Substitutions in a nanobody directed at a PTS EIIB type-3 domain

The starting design is a 117-residue nanobody (VHH) modelled against a PTS EIIB type-3 domain-containing protein from Chloroflexota. All structures and binding outcomes described here are predicted, and none has been measured.

Target sequence: MRVLIVCSWGMSTSLLVDSMLAAAQERGCELSVEALSAGEYAERVDACDIVLIAPQIRHLRKSIEKLAASAGKPVALIEPFHYATMNGQAVLEQVLSLLPSEGKTAT

Starting nanobody: EVQLVESGGGLVQPGGSLRLSCVGSGRGFDEYYVGWYRQAPGQEPEFLARIADDGELFYADSVKGRFTISRDLAKSTVYLQMDYLKPEDTAVYYCNAVSVALASEAWGQGTQVTVSS

The two are predicted to dock like this:
């Protein structure tokens, strides 16, 4: 499962990413997480399963969602409280609730 | 490919006003979300305001009601009007242009705003 986090210039997400990876390992879930700027995102969106938007760049949400939709990728805004507390388990639960339930199944 | 030049910073007394300008050069400036951040020494950058390519406006709660973003597409310029300035508004102000569709992001070099108490 490949997750892209779109985040602001100079923003550190490493603690959240580490927390998500630890939660995934505890669940026996294969996870890769990559944090990128909005300018880098378009080059990687086709290779991911889901896009997450950091709360600090929610003002770009429409643009991020538009590209993700054209690539067939689900999108979620990281809940601000989970981001602020570096709660990787809660963010992983956001991801899992959208995959594959937000993607189209064959019906 | 887009290059940004900020201007309009300076020294101002508390309660004063400044207008910052961000002039963009390069093709497709009207396709960019253009906005402003600031950074005080020892702090993380803070988002202030952005104007979307379709003209939708976004403001941080900390500046809503005091700062106004606007643009003149004919001049490829985005403005930040700052009113009722406070000493805590002292920072370097950066213009940012981003287009997700064009996979492009640019920053200006910054302009200093100092509000002396």
């Amino acid at each position: 499962m490949r997750v892209l986090i779109v985040c602001s210039w100079g923003m550190s997400t490493s603690l959240l990413v580490d927390s998500m990876l630890a939660a995934a390992q505890e669940r026996g879930c294969e996870l890769s997480v990559e944090a990128l700027s909005a300018g880098e995102y378009a080059e990687r969106v086709d290779a991911c399963d889901i896009v997450l938007i950091a709360p600090q760049i929610r003002h770009l949400r429409k643009s991020i969602e538009k590209l993700a939709a054209s690539a067939g990728k689900p999108v979620a805004l990281i809940e601000p409280f989970h981001y602020a507390t570096m709660n990787g388990q809660a963010v992983l639960e956001q991801v899992l609730s959208l995959l594959p339930s937000e993607g189209k199944t064959a019906t | 490919e887009v290059q940004l030049v900020e201007s309009g910073g300076g020294l101002v007394q508390p309660g004063g006003s400044l207008r910052l300008s961000c002039v963009g050069s390069g093709r497709g400036f009207d396709e960019y979300y253009v906005g402003w951040y600031r950074q005080a020494p020892g702090q993380e950058p803070e988002f202030l305001a952005r104007i979307a390519d379709d003209g939708e406006l976004f403001y941080a709660d900390s500046v809503k009601g005091r700062f106004t973003i606007s643009r003149d597409l004919a001049k490829s310029t985005v403005y930040l009007q700052m009113d009722y300035l406070k000493p805590e508004d002292t920072a370097v102000y950066y213009c940012n242009a981003v287009s997700v569709a064009l996979a492009s992001e640019a920053w200006g070099q910054g302009t200093q705003v100092t509000v002396s108490s």

Residues are numbered sequentially along each chain, not by an antibody scheme. The nanobody uses both its CDR loops and its framework. Its Tyr33 (CDR1), Val98 and Val100 (CDR3) cover a largely helical patch formed by target Ala38, Tyr41, Leu60, Ser63 and Leu67. Framework Phe47 joins CDR2 residues Arg50 and Phe58 around target His59, and binder Glu56 pairs with target Lys62. Framework Tyr37 and Trp107 meet a target loop at Ser8 and Trp9, respectively. Each mutant is made from and compared with the reference, the best design so far, which is initially this one.

(1) Y33F+V98I removes the hydroxyl from binder Tyr33, which rests on target Leu60 and Ser63, and enlarges binder Val98, which touches target Ala38 and Leu60. The modelled interaction gets much weaker. No reliable pose emerges, so new contacts cannot be read. Either the lost polar group or crowding near target Leu60 could be responsible.

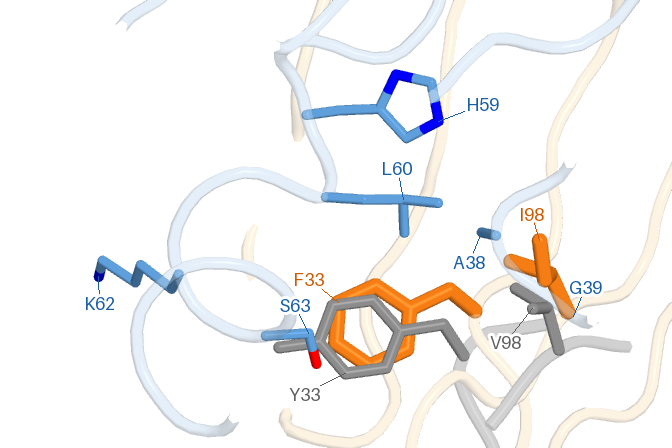
Y33F+V98I beside target Ala38, Leu60 and Ser63, with old side chains in gray, new ones in orange and target residues in blue. Only one of the repeated predictions is pictured each time, with dashes for its possible hydrogen bonds; the text goes by what most predictions agree on, which may be fewer bonds.

(2) In R50H+A103L, binder Arg50, which lies against target His59 and hydrogen-bonds to it, becomes histidine. CDR3 Ala103, which grazes target Gly39 and Ala42, becomes leucine. This mutant comes out far behind in the prediction and cannot be placed with confidence. Histidine may be too short to keep the hydrogen bond, or leucine too large for its site.

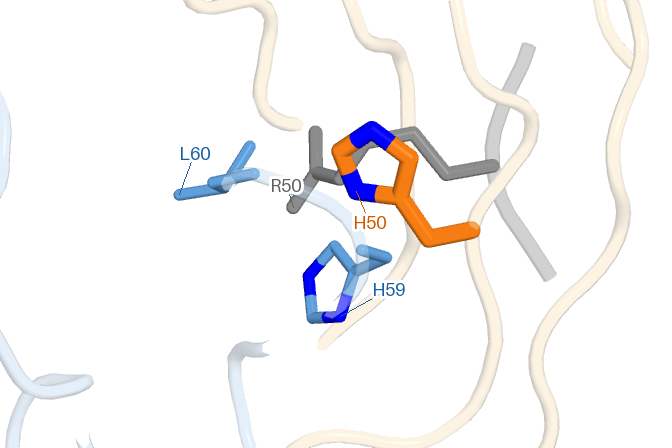
R50H with target His59 and Leu60.

(3) A103V+E105D alters CDR3 where contact is light: Ala103 brushes target Gly39 and Ala42, and Glu105 brushes target Ser37 and Gly39. The result is a much weaker modelled interaction, with no dependable pose. Such faint original contacts do not explain so large a loss.

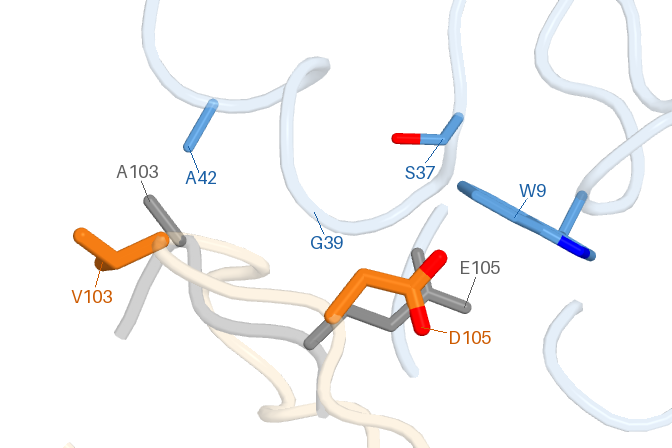
A103V+E105D, overlaid on the reference pose, with target Trp9, Ser37, Gly39 and Ala42.

(4) F58L+S104I replaces binder Phe58, which leans on target His59, and CDR3 Ser104, which just reaches target Gly39. The prediction puts the mutant far behind and leaves its position uncertain. Leucine may be a poor substitute for a flat ring against histidine, although the bulkier isoleucine could also contribute.

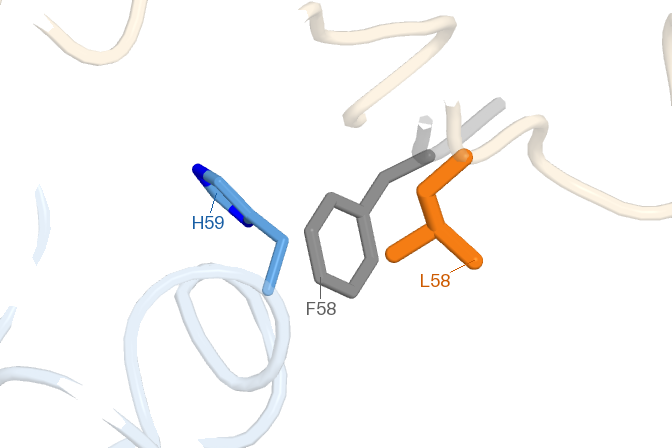
F58L next to target His59.

(5) Y33W+R50E enlarges the binder ring that covers target Leu60 and Ser63, and reverses the charge of the binder residue hydrogen-bonded to target His59. The modelled interaction weakens sharply, and no credible complex forms. Loss of the arginine is a plausible cause shared with mutant 2, but neither mutant isolates it.

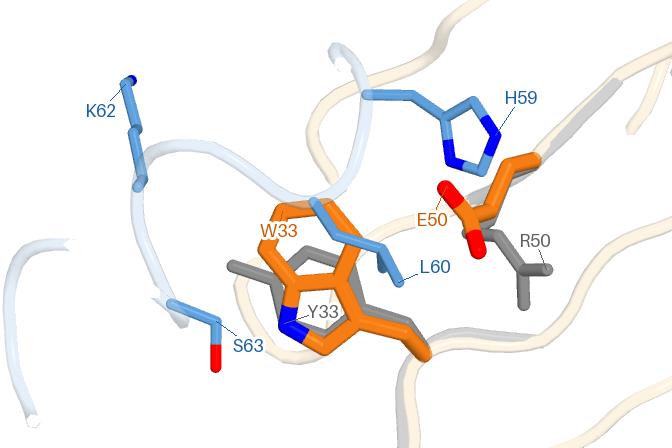
Y33W+R50E, overlaid on the reference pose, with target His59, Leu60, Lys62 and Ser63.

(6) E56D+A103S shortens CDR2 Glu56, the salt-bridge partner of target Lys62, and adds a hydroxyl to binder Ala103, at the fringe of target Gly39 and Ala42. The mutant comes out behind in the prediction, though by less than the preceding ones. Its pose is unreliable. Aspartate keeps the charge but may lack the reach, and the effect of the serine cannot be separated.

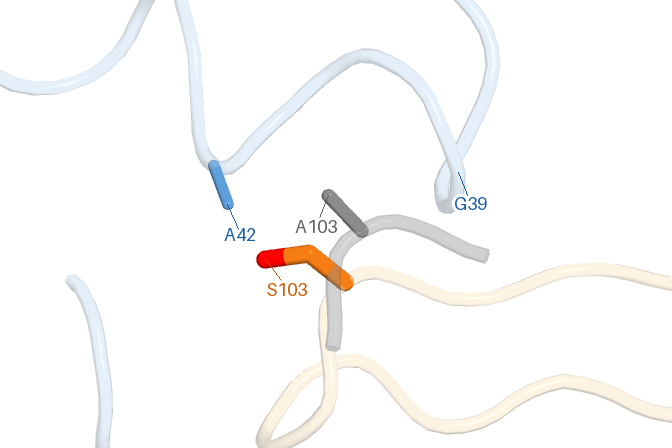
A103S near target Gly39 and Ala42.

(7) Y33E puts an acidic side chain in place of the CDR1 tyrosine lying over target Leu60 and Ser63. This alone makes the modelled interaction much weaker, with no settled binding mode. A likely reason is the cost of partly burying a charge beside the hydrophobic target Leu60.

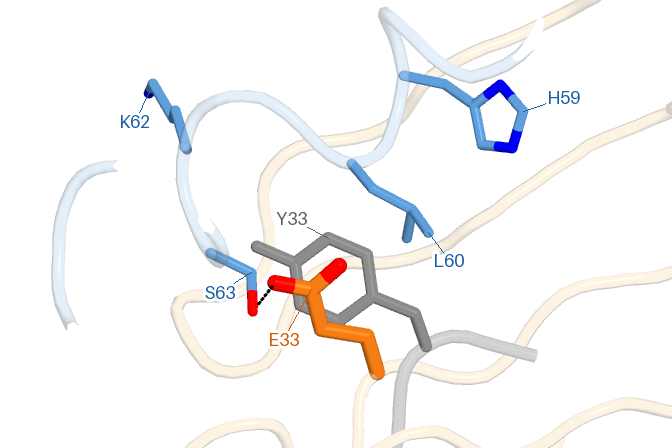
Y33E with target His59, Leu60, Lys62 and Ser63.

(8) E56Y+F58L changes two CDR2 residues: Glu56, paired with target Lys62, and Phe58, in contact with target His59. The mutant falls far behind in the prediction, and the starting design remains the reference. There is no trustworthy pose, but tyrosine cannot form the salt bridge and leucine lacks the aromatic face. Either loss may matter.

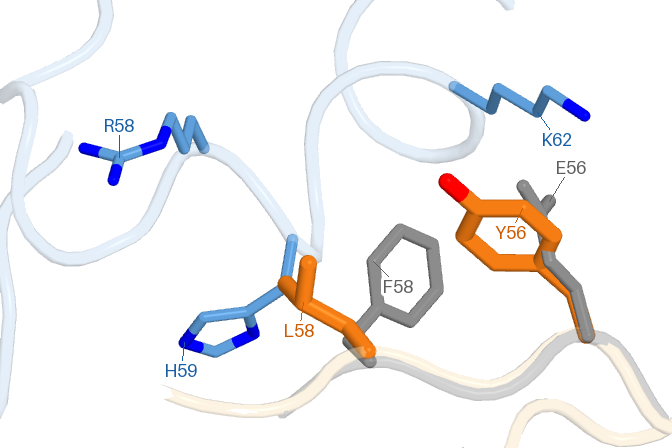
E56Y+F58L, overlaid on the reference pose, with target Arg58, His59 and Lys62.

(9) E31D+Y33Q changes two CDR1 residues: Glu31, which has no lasting target contact, and Tyr33, on target Leu60 and Ser63. The modelled interaction gets stronger, and this mutant becomes the reference. Binder Gln33 still touches target Leu60 and now hydrogen-bonds to target Ser63, while binder Asp31 finds no steady partner. In CDR3, Ala103 gains contact with target Glu43, and Val98 loses target Ala38. The contacts point to the glutamine, whose neutral amide may suit a site where glutamate fares badly, but a contribution from E31D is not excluded.

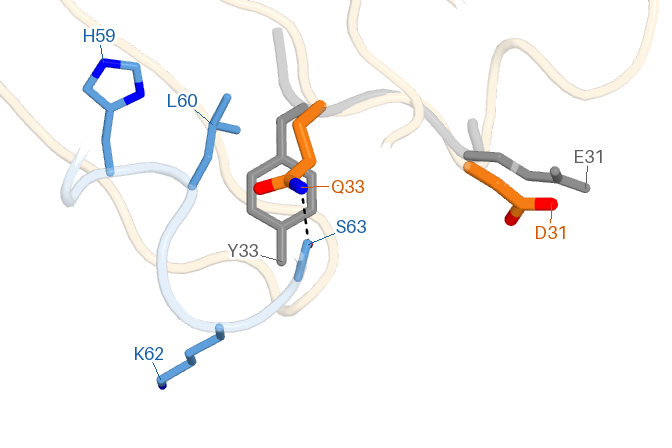
E31D+Y33Q with target His59, Leu60, Lys62 and Ser63.

(10) Q33L exchanges the new glutamine, which contacts target Leu60 and hydrogen-bonds to target Ser63, for a nonpolar residue of similar size. The prediction is about level, so the reference keeps Gln33. Binder Leu33 retains only the contact with target Leu60. The hydrogen bond therefore seems dispensable, or is offset by hydrophobic packing.

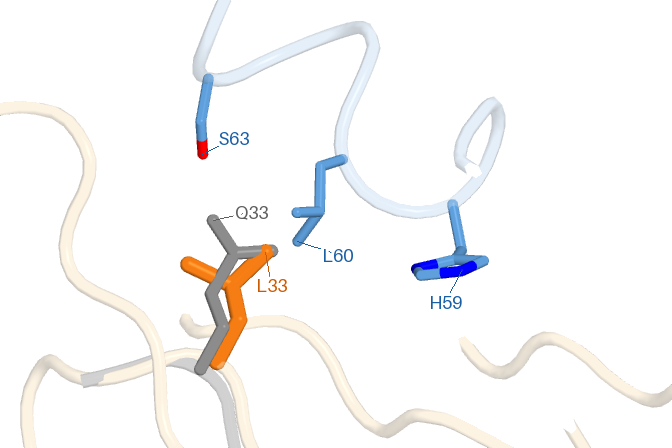
Q33L with target His59, Leu60 and Ser63.

(11) D53V+D54S removes two CDR2 carboxylates. In the current reference, binder Asp53 hydrogen-bonds to target Ser63, and binder Asp54 forms a salt bridge with target Lys62. The modelled interaction becomes far weaker and the placement doubtful. This end of the target helix appears to favor acidic partners, although the two substitutions cannot be told apart.

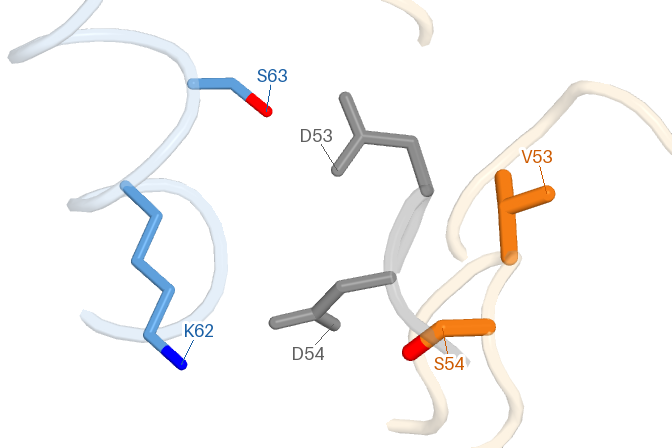
D53V+D54S facing target Lys62 and Ser63.

(12) V98I+A103F adds bulk to CDR3, where Val98 sits against target Leu60 and Ala103 against target Glu43. The mutant comes out far behind in the prediction, without a convincing pose. One or both positions may have little spare room.

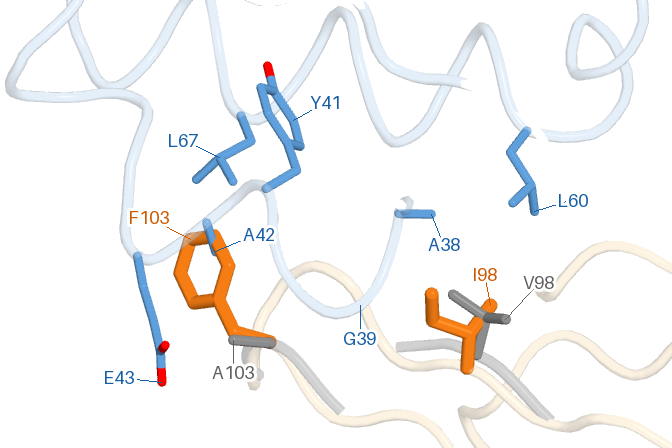
V98I+A103F, overlaid on the reference pose, with target Ala38, Ala42, Glu43 and Leu60.

(13) Q33Y+V98I restores tyrosine in place of binder Gln33, which engages target Leu60 and Ser63, and enlarges binder Val98, also on target Leu60. A much weaker modelled interaction follows, and the contacts are unresolved. Because tyrosine is compatible with docking in the starting design, suspicion falls on the isoleucine, though it is not tested alone.

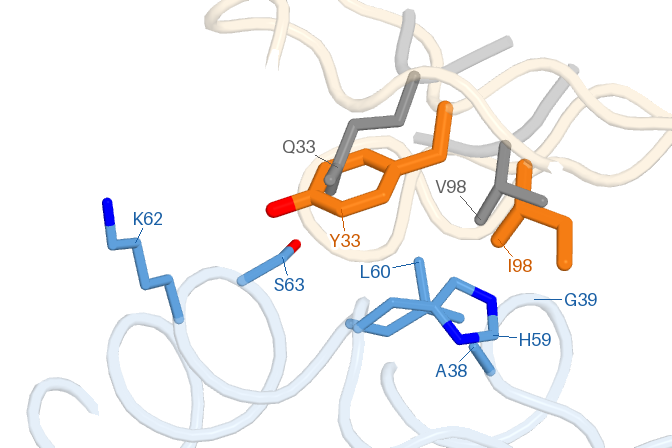
Q33Y+V98I with target Ala38, Leu60 and Ser63.

(14) F58R swaps the CDR2 phenylalanine beside target His59 for a flexible, positively charged residue. In the prediction it lands far behind, with no well-defined complex. The single substitution suggests that the ring matters, in line with both mutants carrying F58L. Repulsion from target Arg58 may add to the loss.

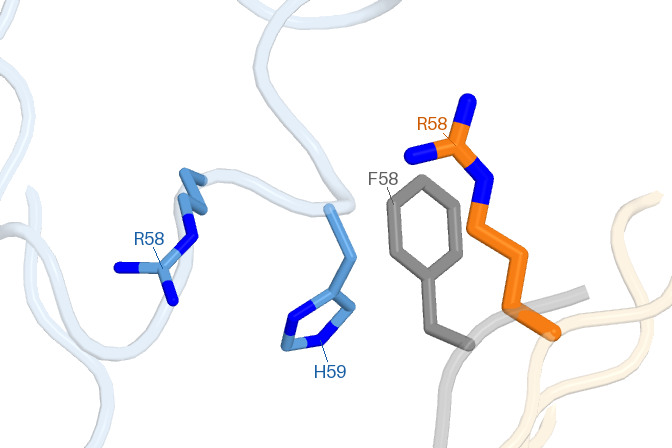
F58R with target Arg58 and His59.

(15) Q33L+D54E replaces binder Gln33, on target Leu60 and Ser63, and lengthens binder Asp54, which is salt-bridged to target Lys62. The mutant comes out ahead in the prediction, and both substitutions enter the reference. Binder Leu33 touches target Leu60, and binder Glu54 keeps the salt bridge. The neighboring Asp53 now lies against target Lys62 and hydrogen-bonds to the backbone of target Ser63. Since Q33L alone makes little difference, the gain probably comes from D54E, at least alongside leucine. The longer side chain may let CDR2 settle more closely on the helix.

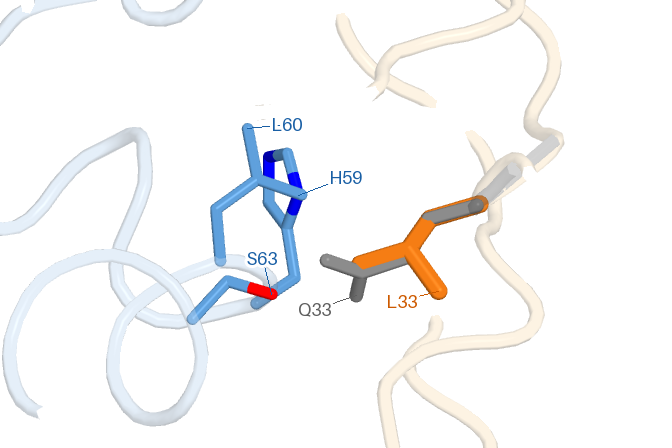
Q33L shown against target His59, Leu60 and Ser63.

(16) V98I+A103Y enlarges binder Val98, next to target Leu60, and puts a polar aromatic residue at binder Ala103, next to target Glu43. The modelled interaction is much weaker, and no firm pose is found. Every mutant containing V98I, and every one enlarging Ala103, has fallen behind. This suggests a tight fit, but each also carries a second substitution.

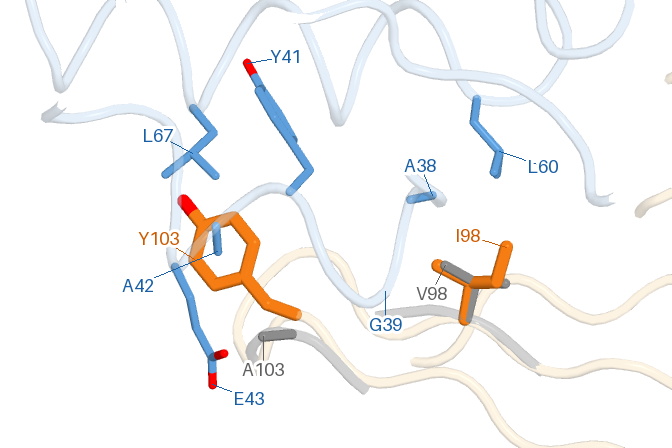
V98I+A103Y, overlaid on the reference pose, with target Ala38, Ala42, Glu43 and Leu60.

(17) V100M gives a longer, unbranched side chain to CDR3 Val100, which sits among target Tyr41, Ser63, Ile64 and Leu67. The modelled interaction strengthens, and the mutant becomes the reference. Binder Met100 keeps those contacts and also reaches target Ala38 and Ala42. Elsewhere in CDR3, Val98 regains target Ala38, Ala103 meets target Ala42, and Glu105 hydrogen-bonds to the backbone of target Gly39. In CDR2, Asp53 loses a hydrogen bond to target Ser63 while keeping the backbone one, and Glu54 loses its salt bridge to target Lys62. Better filling of the hydrophobic groove between the two helices probably outweighs these losses.

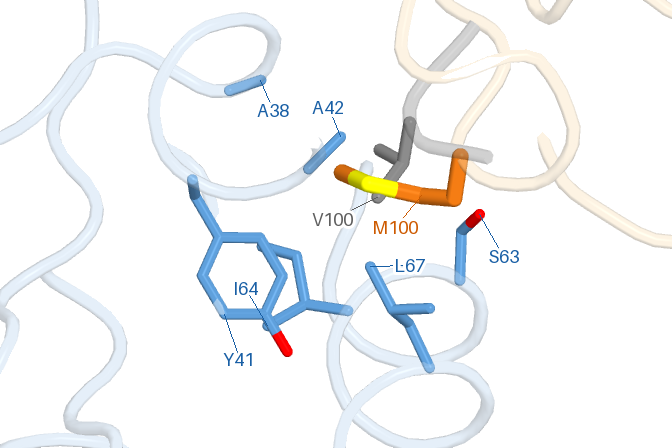
V100M among target Ala38, Tyr41, Ala42, Ser63, Ile64 and Leu67.

The best design overall is mutant 17, which carries E31D+Y33L+D54E+V100M relative to the start. Its modelled interaction is much stronger than that of the starting design, and its interface is predicted with confidence.

Final nanobody: EVQLVESGGGLVQPGGSLRLSCVGSGRGFDDYLVGWYRQAPGQEPEFLARIADEGELFYADSVKGRFTISRDLAKSTVYLQMDYLKPEDTAVYYCNAVSMALASEAWGQGTQVTVSS

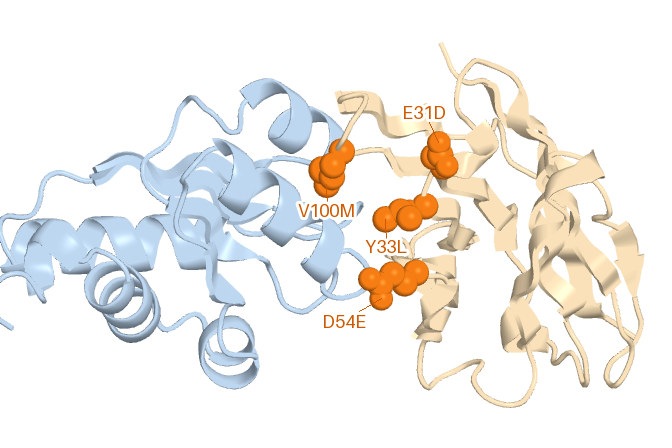
The whole final complex, with the target in pale blue, the binder in pale orange and the side chains that differ from the start as orange spheres.

The predictions favor a binder that fills the groove between the target's helices with a long, flexible hydrophobic residue, here Met100, flanked by compact Val98 and Ala103. At binder position 33, they favor a medium-sized neutral side chain, leucine or glutamine, against target Leu60. Target His59 is best served by keeping binder Phe47, Arg50 and Phe58, which supply aromatic packing and a hydrogen bond. Near target Lys62 and Ser63, the preference is for an acidic CDR2 with Asp53, Glu54 and Glu56, although only Glu56 forms a salt bridge in the final model.

The rest of the modelled interface uses unchanged residues. Binder Glu105 hydrogen-bonds to target Ser37 and Gly39. Framework Tyr37, Gln39, Pro45, Tyr94 and Trp107, none of which is varied here, surround target Trp9.

The predictions most clearly disfavor glutamate at binder position 33 and arginine at 58, each tested alone. With less certainty, since the evidence comes from paired substitutions, they also disfavor added bulk at binder positions 98 and 103, replacement of Arg50 or Glu56, and removal of the acidic pair at 53 and 54.